# An antibody Fv against a Nostocales DUF4327 protein

A phenylalanine at the end of a helix sits among acidic side chains on our target, a DUF4327 domain-containing protein from Nostocales. Every structure and effect described here comes from a model's prediction, not from measurement.

Target sequence: MIQQVIHPMVKLQHNVQSLIESNIIKSDDKIWKIALLYGDEWQYWKQELLDFGFSTQDPIGDLLAVETWDDE

Starting Fv: VH: QVQLVQSGAEVKKPGSSVKVSCKASGGTFTNLAISWVRQAPGQGLEWMGWILANNGRTNYAQKFQGRVIITADESSNTAYMELNSLKSEDTAVYYCAKIPTRERGDKFYVTGKYFDIWGQGTMVTVSS VL: DIVLTQTPLSLPVSLGDQASISCRSSQSFLYSYGYTYFHWYLQKPGQSPKLLIYKVSNRASGVPDRFSGSGSGTDFTLKISRVEAEDLGVYFCSQSYRIPQLTFGAGTKLELK

Here is the predicted structure of the unmutated complex.
């Protein structure tokens, strides 16, 4: 049986959304602000963002607007 | 259905450059995500680089960094790959390939890290 | 660098045979939070490659159900339950864990005995 594995970018979106709801960051902040919150794991997430077409200069809201990843 | 049509075969001398085009046709595409892959005769596949046409962002394989330039012209739905300082080992078929994307409003995003549609290939022969 | 080692490099078959192709990765993909960026392509004679299987086991559009993919960690397998003439060609495995490190296997040529 193949277990459902959550897409890494969905996991990132959920974490970022939680930070917005806590007023730690805003959706019009640039994506590089996420680096301050991820520490050692930032290089991994930076590369995933680049792979899926984002720049660290894009607003965080652009990341949150994506509804589906890798689905077709 | 989207199709990728590439420019014709080329014969080049060592030290020169080649520029291969890849035109997307069929469907309405203002948001091309195009990768370039080559195959030397009798050999396997080698990824070279990638471009997102809507913003010009590129990603290059380390082996080709500094020698390859990938560009795109959204108005003509055409991507280009230019390889400089050609050597005989650059003799290969060069393919363009589409990366899955999805439109959301006036933007698009990559949705898969694989190549769902391939061009017909362009033979580039480098010989003296 | 992630090296993909395919076995066998050549697979002679008769039509109707079951065929099995293996691809072993030099690194485990479990470090990508369990999400596996592993794919198979088929290049028929004289044609460009075409996507066959994406994300280990998902068949691309138009791919018959006689093709199946499986695997995890470092070991991945493509199976053809009954080989047909249109299945002949070279099969490449590929990983795209990180795009700048995207690699392909050397290929497995499926050919008639």
């Amino acid at each position: 049986m193949i277990q459902q594995v959550i897409h890494p970018m969905v996991k990132l979106q959920h974490n970022v959304q939680s930070l917005i709801e806590s007023n730690i960051i805003k959706s019009d902040d640039k994506i590089w602000k996420i680096a301050l919150l991820y520490g050692d794991e930032w290089q991994y997430w930076k590369q995933e963002l680049l792979d899926f077409g984002f720049s660290t200069q894009d607003p965080i809201g652009d990341l949150l607007a994506v509804e589906t990843w890798d689905d077709e | 259905q989207v199709q990728l049509v590439q420019s014709g075969a080329e014969v080049k001398k060592p030290g020169s450059s080649v520029k291969v085009s890849c035109k997307a046709s069929g469907g309405t595409f203002t948001n091309l995500a195009i990768s370039w892959v080559r195959q030397a005769p009798g050999q396997g596949l080698e990824w070279m680089g990638w471009i997102l046409a809507n913003n010009g962002r590129t990603n290059y394989a380390q082996k080709f960094q500094g020698r390859v330039i990938i560009t795109a012209d959204e108005s003509s739905n055409t991507a280009y790959m230019e390889l400089n300082s050609l050597k005989s080992e650059d003799t290969a078929v060069y393919y363009c390939a589409k990366i899955p994307t999805r439109e959301r409003g006036d933007k698009f995003y990559v949705t898969g890290k694989y190549f769902d549609i391939w061009g017909q290939g362009t033979m580039v022969t480098v010989s003296s | 660098d992630i090296v993909l080692t395919q076995t066998p490099l050549s697979l002679p078959v008769s039509l109707g045979d079951q065929a099995s192709i293996s691809c072993r990765s030099s690194q485990s993909f479990l470090y990508s939070y369990g999400y596996t960026y592993f794919h198979w392509y088929l290049q028929k004679p004289g044609q460009s490659p075409k996507l066959l299987i994406y994300k280990v086991s998902n068949r691309a559009s138009g791919v018959p159900d006689r093709f199946s993919g499986s695997g995890s960690g470092t070991d991945f397998t493509l199976k053809i339950s009954r080989v047909e003439a249109e299945d002949l060609g070279v099969y490449f495995c590929s990983q795209s864990y990180r795009i700048p490190q995207l690699t392909f296997g050397a290929g497995t040529k499926l050919e008639l005995k």

Numbering is sequential along each chain, with no antibody scheme applied. That phenylalanine is F52. Each round alters the best design so far, the template, and is compared with it.

## Round 1: heavy-chain V to L at position 110

Heavy-chain V110, in CDR-H3, rests against the target's F52. With leucine there, computed binding goes down, and the model cannot place the Fv with confidence. Leucine is just as hydrophobic, so its different branching may be the trouble.

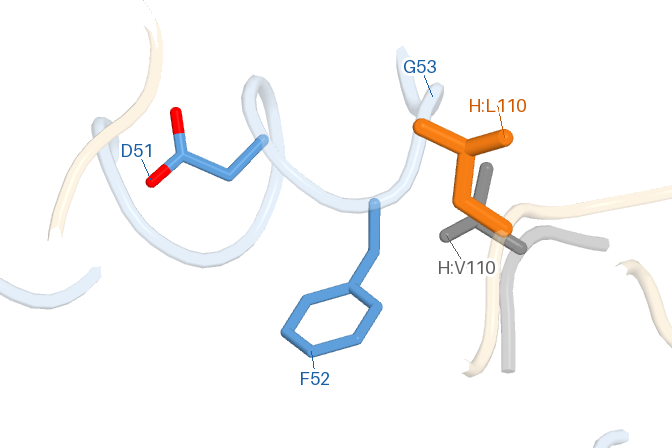
Heavy-chain V to L at position 110, with the old side chain gray, the new one orange and target D51, F52 and G53 blue. Throughout, dashed lines are the polar contacts of just the one model drawn; the discussion ignores those that don't recur across predictions.

## Round 2: heavy-chain R to G at position 104, K to Y at 113 and Y to F at 114

In CDR-H3, R104 forms a salt bridge with target E67, K113 pairs with E48 and D51 while touching F52, and Y114 grazes E72. The triple variant is predicted to bind worse, with no reliable pose. Removing two positive charges from an acidic site could matter, but the replacements cannot be judged separately.

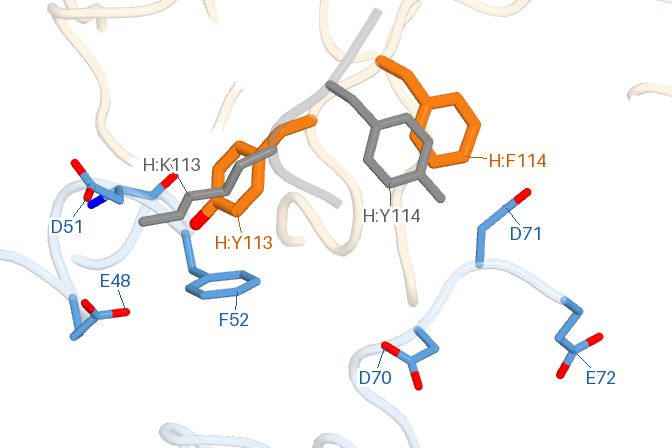
Heavy-chain K to Y at position 113 and Y to F at 114, with target E48, D51, F52 and D70 to E72.

## Round 3: light-chain R to G at position 98

R98, in CDR-L3, lies against the target's helical Y44 and Q47. Glycine makes the Fv less likely to bind, by the model, and its placement becomes uncertain. It offers the helix no side chain and probably loosens the loop.

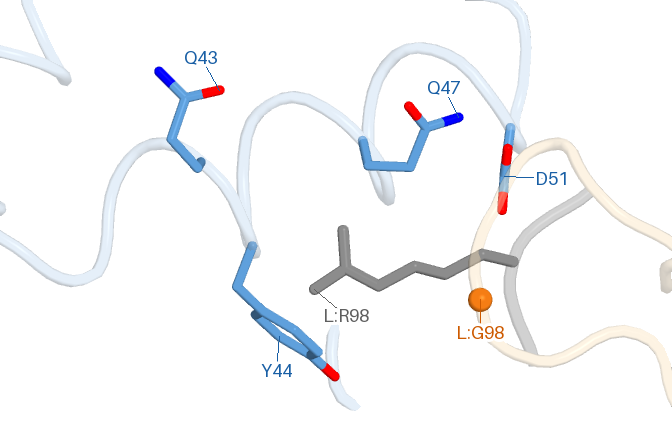
Light-chain R to G at position 98, laid onto the earlier pose, with target Y44, Q47 and D51.

## Round 4: light-chain Y to R at position 35

This CDR-L1 tyrosine touches target V5, H7, P8 and D70, and hydrogen-bonds to that aspartate. Computed binding goes down with arginine, and no dependable pose emerges. A positive charge might suit D70, but a flexible side chain is presumably a poor substitute for a ring that contacts both ends of the target chain.

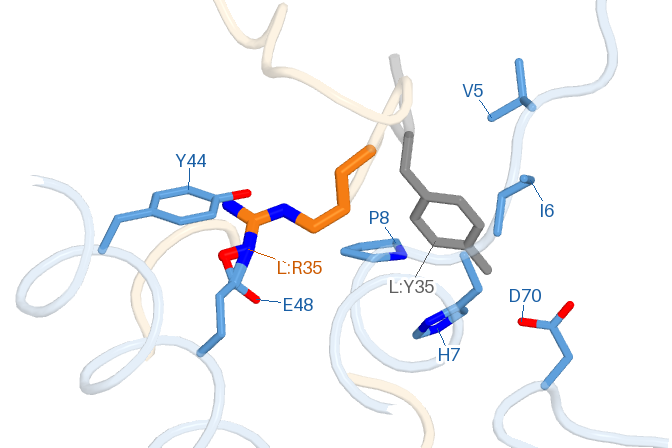
Light-chain Y to R at position 35, with target V5, H7, P8 and D70.

## Round 5: heavy-chain R to S at position 57

From CDR-H2, R57 hydrogen-bonds to the backbone of target G53, touches S55 and pairs with D58. Serine leaves computed binding about the same, so the template stands. It makes no lasting contact, which suggests that the arginine's interactions add little overall.

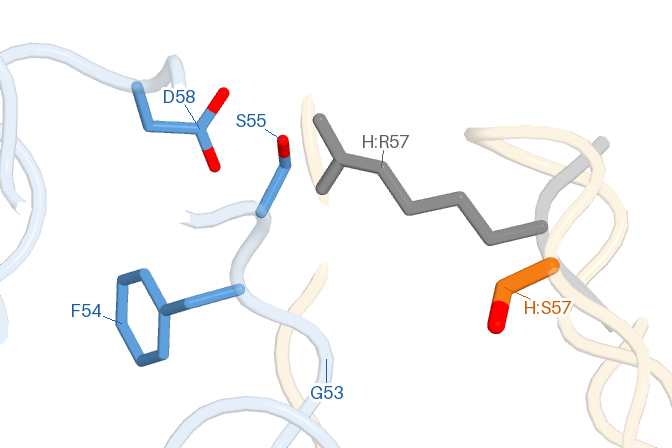
Heavy-chain R to S at position 57, with target G53, S55 and D58.

## Round 6: heavy-chain T to A at position 111

T111, in CDR-H3, makes a backbone-to-backbone hydrogen bond with target D70. The alanine variant is about as likely to bind, by the model, and is not kept. It only brushes F52 and W69 to D71, so threonine itself seems dispensable.

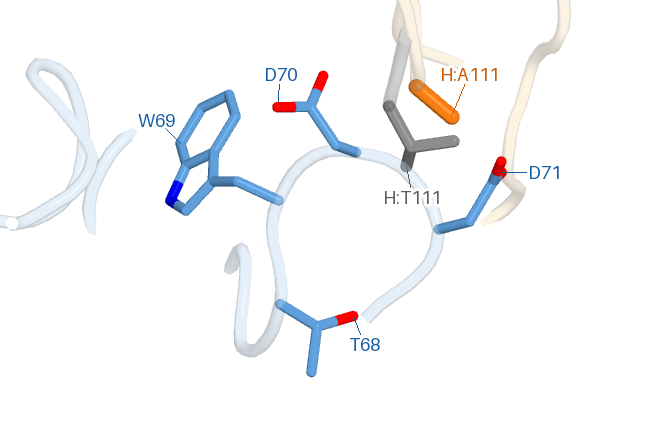
Heavy-chain T to A at position 111, with target T68 to D71.

## Round 7: heavy-chain R to K at position 102 and V to K at 110, light-chain R to P at 98

Heavy-chain R102 hydrogen-bonds to target T68 and pairs with D71, heavy-chain V110 touches F52, and light-chain R98 meets Y44 and Q47. Together the replacements are predicted to bind better, and all three enter the template.

Heavy-chain K102 simply rests on D71, while K110 keeps the F52 contact and adds a hydrogen bond to the D51 backbone. Light-chain P98 touches Y44, Q47 and now E48. Also in the light chain, Y37 reaches E48, and I99 trades D51 for Q47. Lysine offers a slender hydrocarbon stem with a polar tip, and proline may stiffen the loop that glycine would loosen, but neither can be credited alone.

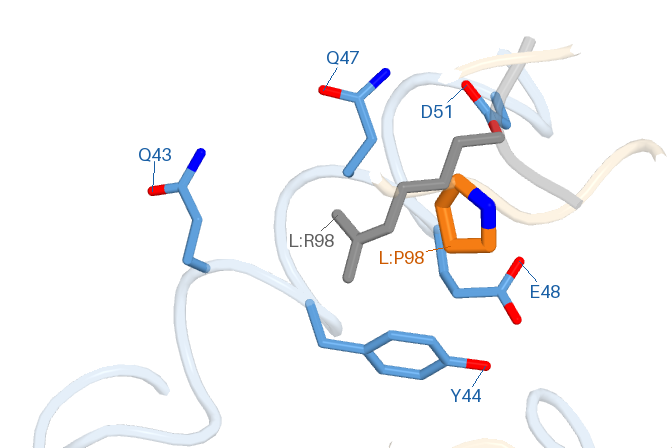
Light-chain R to P at position 98, with target Y44, Q47, E48 and D51.

## Round 8: light-chain Y to R at position 33

In the new template, this CDR-L1 tyrosine lies against target K11 and W45 and hydrogen-bonds to E41. Arginine sends computed binding sharply down, leaving no trustworthy pose. Losing the ring beside W45 and putting a positive charge near K11 could both contribute.

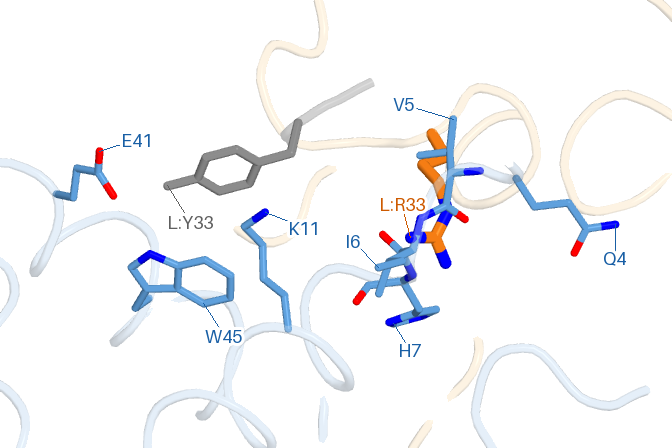
Light-chain Y to R at position 33, laid onto the earlier pose, with target K11, E41 and W45.

## Round 9: light-chain Y to F at position 31, S to L at 32 and Y to Q at 35

Within CDR-L1, Y31 contacts target E41 and Y44, S32 skims P8 and Y44, and Y35 covers V5, H7 and P8 while bonding to D70. This variant is far less likely to bind, by the model, which finds no convincing placement. The loop loses a ring and three hydroxyls at once, so the cause is unresolved.

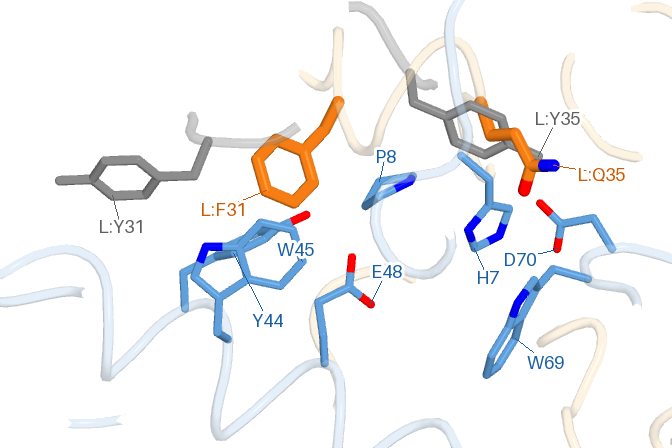
Light-chain Y to F at position 31 and Y to Q at 35, laid onto the earlier pose, with target H7, P8, Y44 and D70.

## Round 10: heavy-chain R to A at position 104

R104 now hydrogen-bonds to the backbone of target A65 as well as pairing with E67. With alanine, computed binding goes up, and this becomes the template.

A104 sits against A65 and V66. Heavy-chain Y109 gains contact with G53 and a hydrogen bond to D62, and heavy-chain K110 forms a backbone-to-backbone bond with F52. The smaller residue may let CDR-H3 settle more closely, outweighing the lost salt bridge. Glycine here in round 2 came with other replacements, so it is no fair comparison.

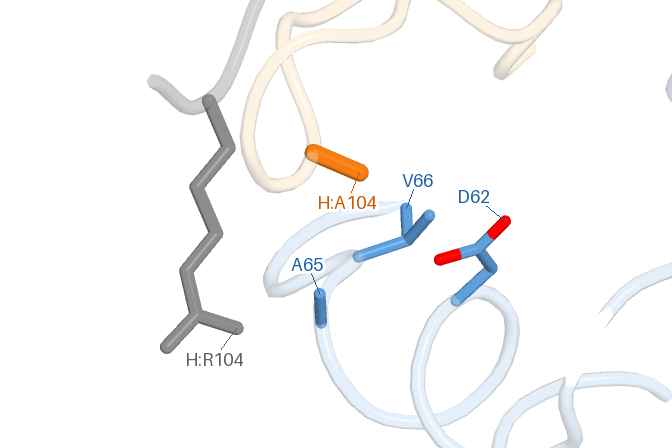
Heavy-chain R to A at position 104, the old binder laid onto the new pose, with target D62, A65 and V66.

## Round 11: heavy-chain T to S at position 111

T111 touches target W69 and still holds its backbone bond to D70. The serine variant is predicted to bind better and takes over as the template.

S111 keeps the bond but leaves W69. Heavy-chain K102 reaches V66, light-chain Y37 reaches H7, and light-chain K55 bonds to the D70 backbone. Meanwhile, heavy-chain N59 loses a hydrogen bond to D51, and A104 leaves V66. Since alanine made no difference in an earlier template, a small side chain that retains its hydroxyl may fit best.

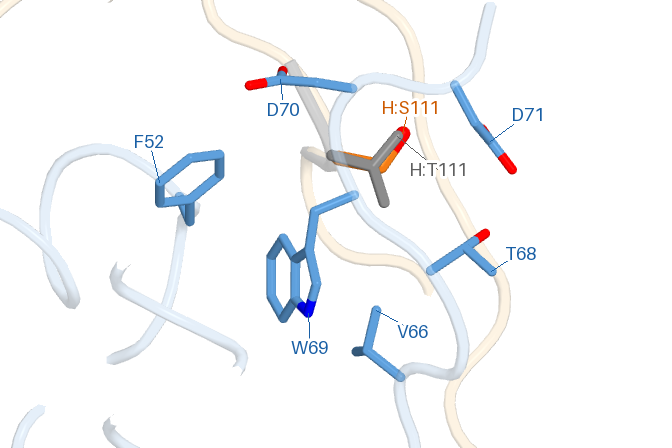
Heavy-chain T to S at position 111, with target V66, W69 and D70.

## Round 12: light-chain A to Y at position 60

A60, in CDR-L2, is only just in reach of the target's terminal E72. Tyrosine leaves computed binding essentially unchanged and is not adopted. The ring does rest on E72, while light-chain Y31 loses E41. Extra contact with a probably mobile chain end seems to be worth little.

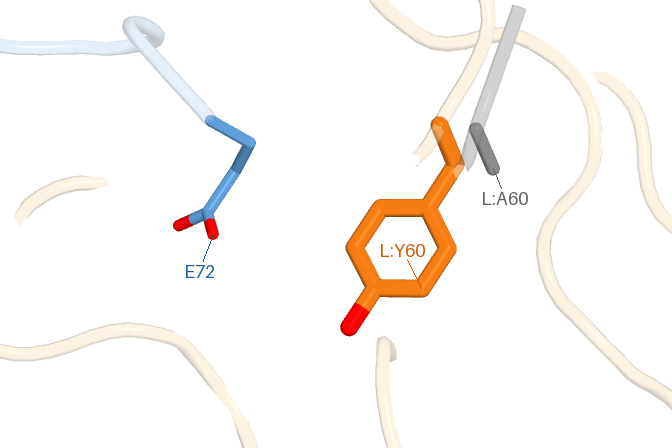
Light-chain A to Y at position 60, with target E72.

## Round 13: heavy-chain K to R at position 107, light-chain A to Y at 60 and I to L at 99

Heavy-chain K107, in CDR-H3, pairs with target D62. Light-chain A60 grazes E72, and light-chain I99, in CDR-L3, touches Q47. The combination is predicted to bind worse.

Heavy-chain R107 keeps the salt bridge, light-chain Y60 finds no stable partner, and light-chain L99 shifts to D51, bonding through the backbone. Heavy-chain W50 loses D51, light-chain Y31 loses E41, and light-chain K55 loses its D70 bond. New contacts from heavy-chain S111 to W69 and light-chain Y97 to E48 apparently do not compensate.

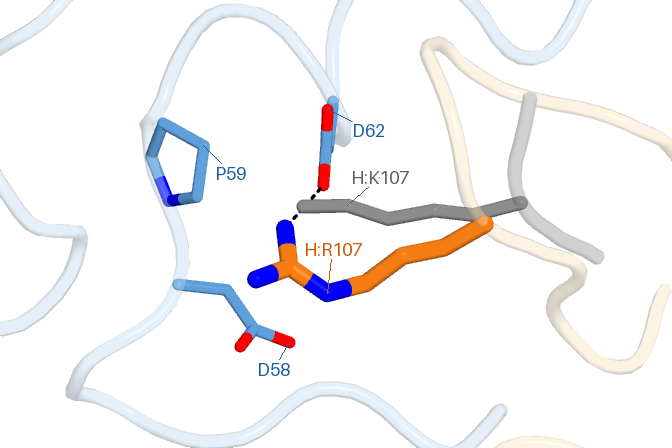
Heavy-chain K to R at position 107, with target D58, P59 and D62.

## Round 14: heavy-chain K to R at position 107

Here the only replacement is at K107, which leans on target D62 and pairs with it. Computed binding holds roughly level, and lysine stays. Arginine preserves the salt bridge, so either positive group appears to serve. That casts suspicion on light-chain L99 in round 13, although it is never tested alone.

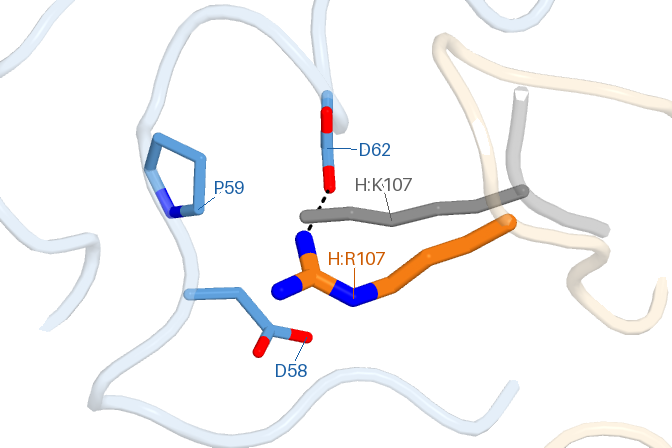
Heavy-chain K to R at position 107 alone, with target D58, P59 and D62.

## Round 15: heavy-chain F to W at position 108

F108 lies in CDR-H3 but has no consistent target contact. With tryptophan, the Fv is predicted to bind about as well, and the template is unchanged. The larger ring finds no partner either, which probably explains the indifference, though heavy-chain S111 picks up W69.

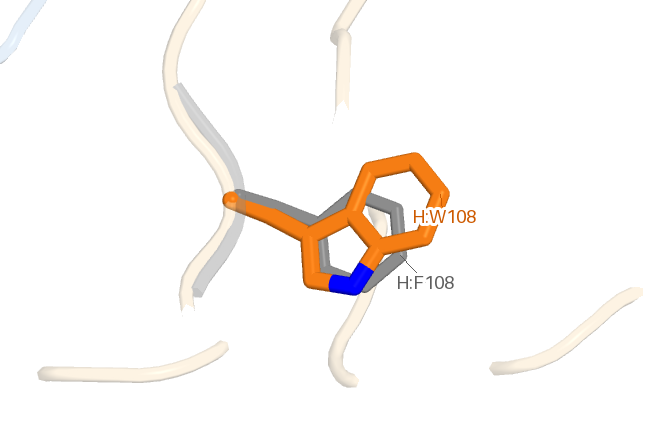
Heavy-chain F to W at position 108, with no target residue close enough to draw.

## Round 16: light-chain Y to Q at position 35

Y35 still spans target V5, H7 and P8 and hydrogen-bonds to D70. Glutamine makes the design less likely to bind, by the model. It retains H7 and P8 but loses V5 and D70, and light-chain K55 also loses its D70 bond. Taken with round 4, this suggests that the position needs tyrosine's combination of a flat ring and a well-placed hydroxyl.

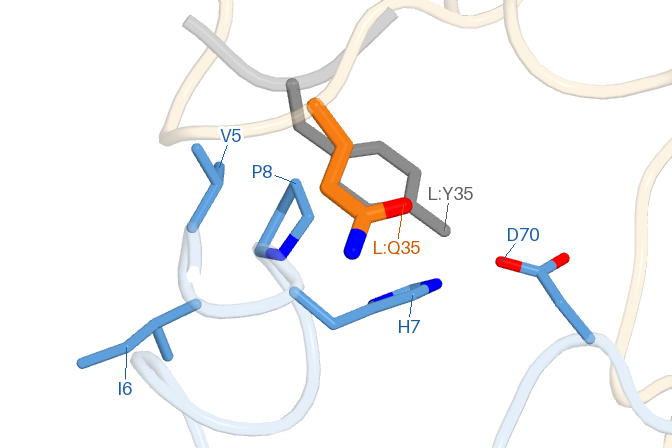
Light-chain Y to Q at position 35, with target V5, H7, P8 and D70.

## Round 17: heavy-chain L to F at position 52 and Y to N at 109, light-chain Y to R at 31

Heavy-chain L52, in CDR-H2, touches target G53. Heavy-chain Y109 lies over G53, F54 and D62 and hydrogen-bonds to D58 and D62, while light-chain Y31 meets E41 and Y44. Computed binding goes down steeply, and the pose becomes unreliable. Losing the well-connected Y109 is a plausible cause, but the other two replacements could contribute.

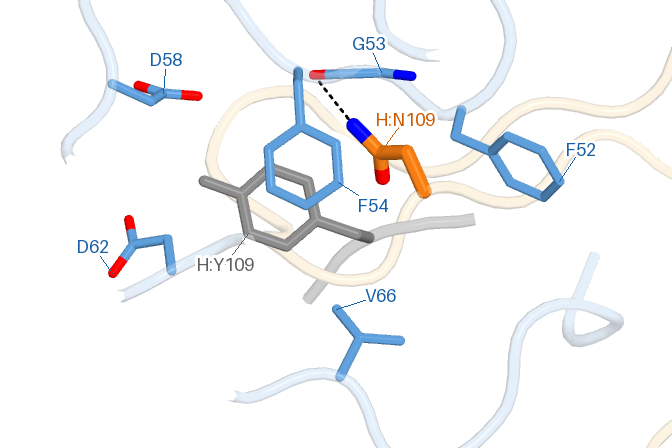
Heavy-chain Y to N at position 109, with target G53, F54, D58 and D62.

## The resulting design

The best design is the template from round 11, carrying heavy-chain K102, A104, K110 and S111 and light-chain P98. It is predicted to bind far better than the starting Fv, with moderate confidence in the modelled interface.

Final Fv: VH: QVQLVQSGAEVKKPGSSVKVSCKASGGTFTNLAISWVRQAPGQGLEWMGWILANNGRTNYAQKFQGRVIITADESSNTAYMELNSLKSEDTAVYYCAKIPTKEAGDKFYKSGKYFDIWGQGTMVTVSS VL: DIVLTQTPLSLPVSLGDQASISCRSSQSFLYSYGYTYFHWYLQKPGQSPKLLIYKVSNRASGVPDRFSGSGSGTDFTLKISRVEAEDLGVYFCSQSYPIPQLTFGAGTKLELK

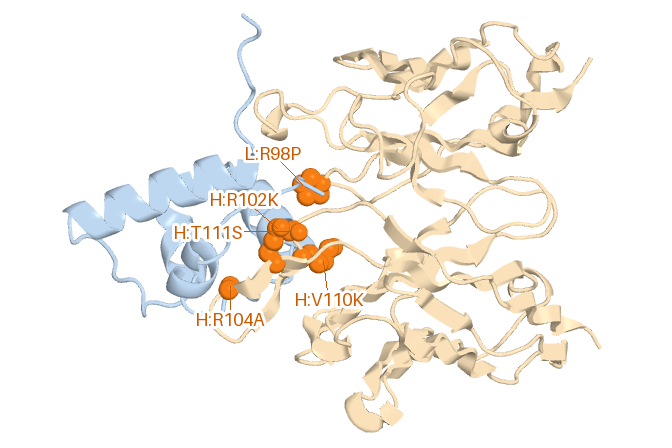
The whole final complex, with the target pale blue, the binder pale orange and side chains that differ from the start as orange spheres.

## What this target wants

The predictions favor tyrosines at light-chain 33 and 35, the first against target K11, E41 and W45, the second linking V5, H7 and P8 to D70. They also favor a compact heavy-chain CDR-H3, with alanine at 104 against A65 and serine at 111 bonding to D70 through its backbone.

Around the target's F52 and its acidic neighbors, the favored design places heavy-chain lysines at 110 and 113, with heavy-chain Y109 reaching D58 and D62 and light-chain P98 against Y44, Q47 and E48. These choices are less certain, since each is tested only alongside others. Lysine or arginine serves at heavy-chain 107, opposite D62.

The predictions argue against arginine at light-chain 33 or 35, glutamine at light-chain 35, glycine at light-chain 98 and leucine at heavy-chain 110. Larger rings at light-chain 60 or heavy-chain 108 bring no computed gain. Although the site is acidic, not every salt bridge earns its place: the predictions favor positive charge only where the side chain also fits.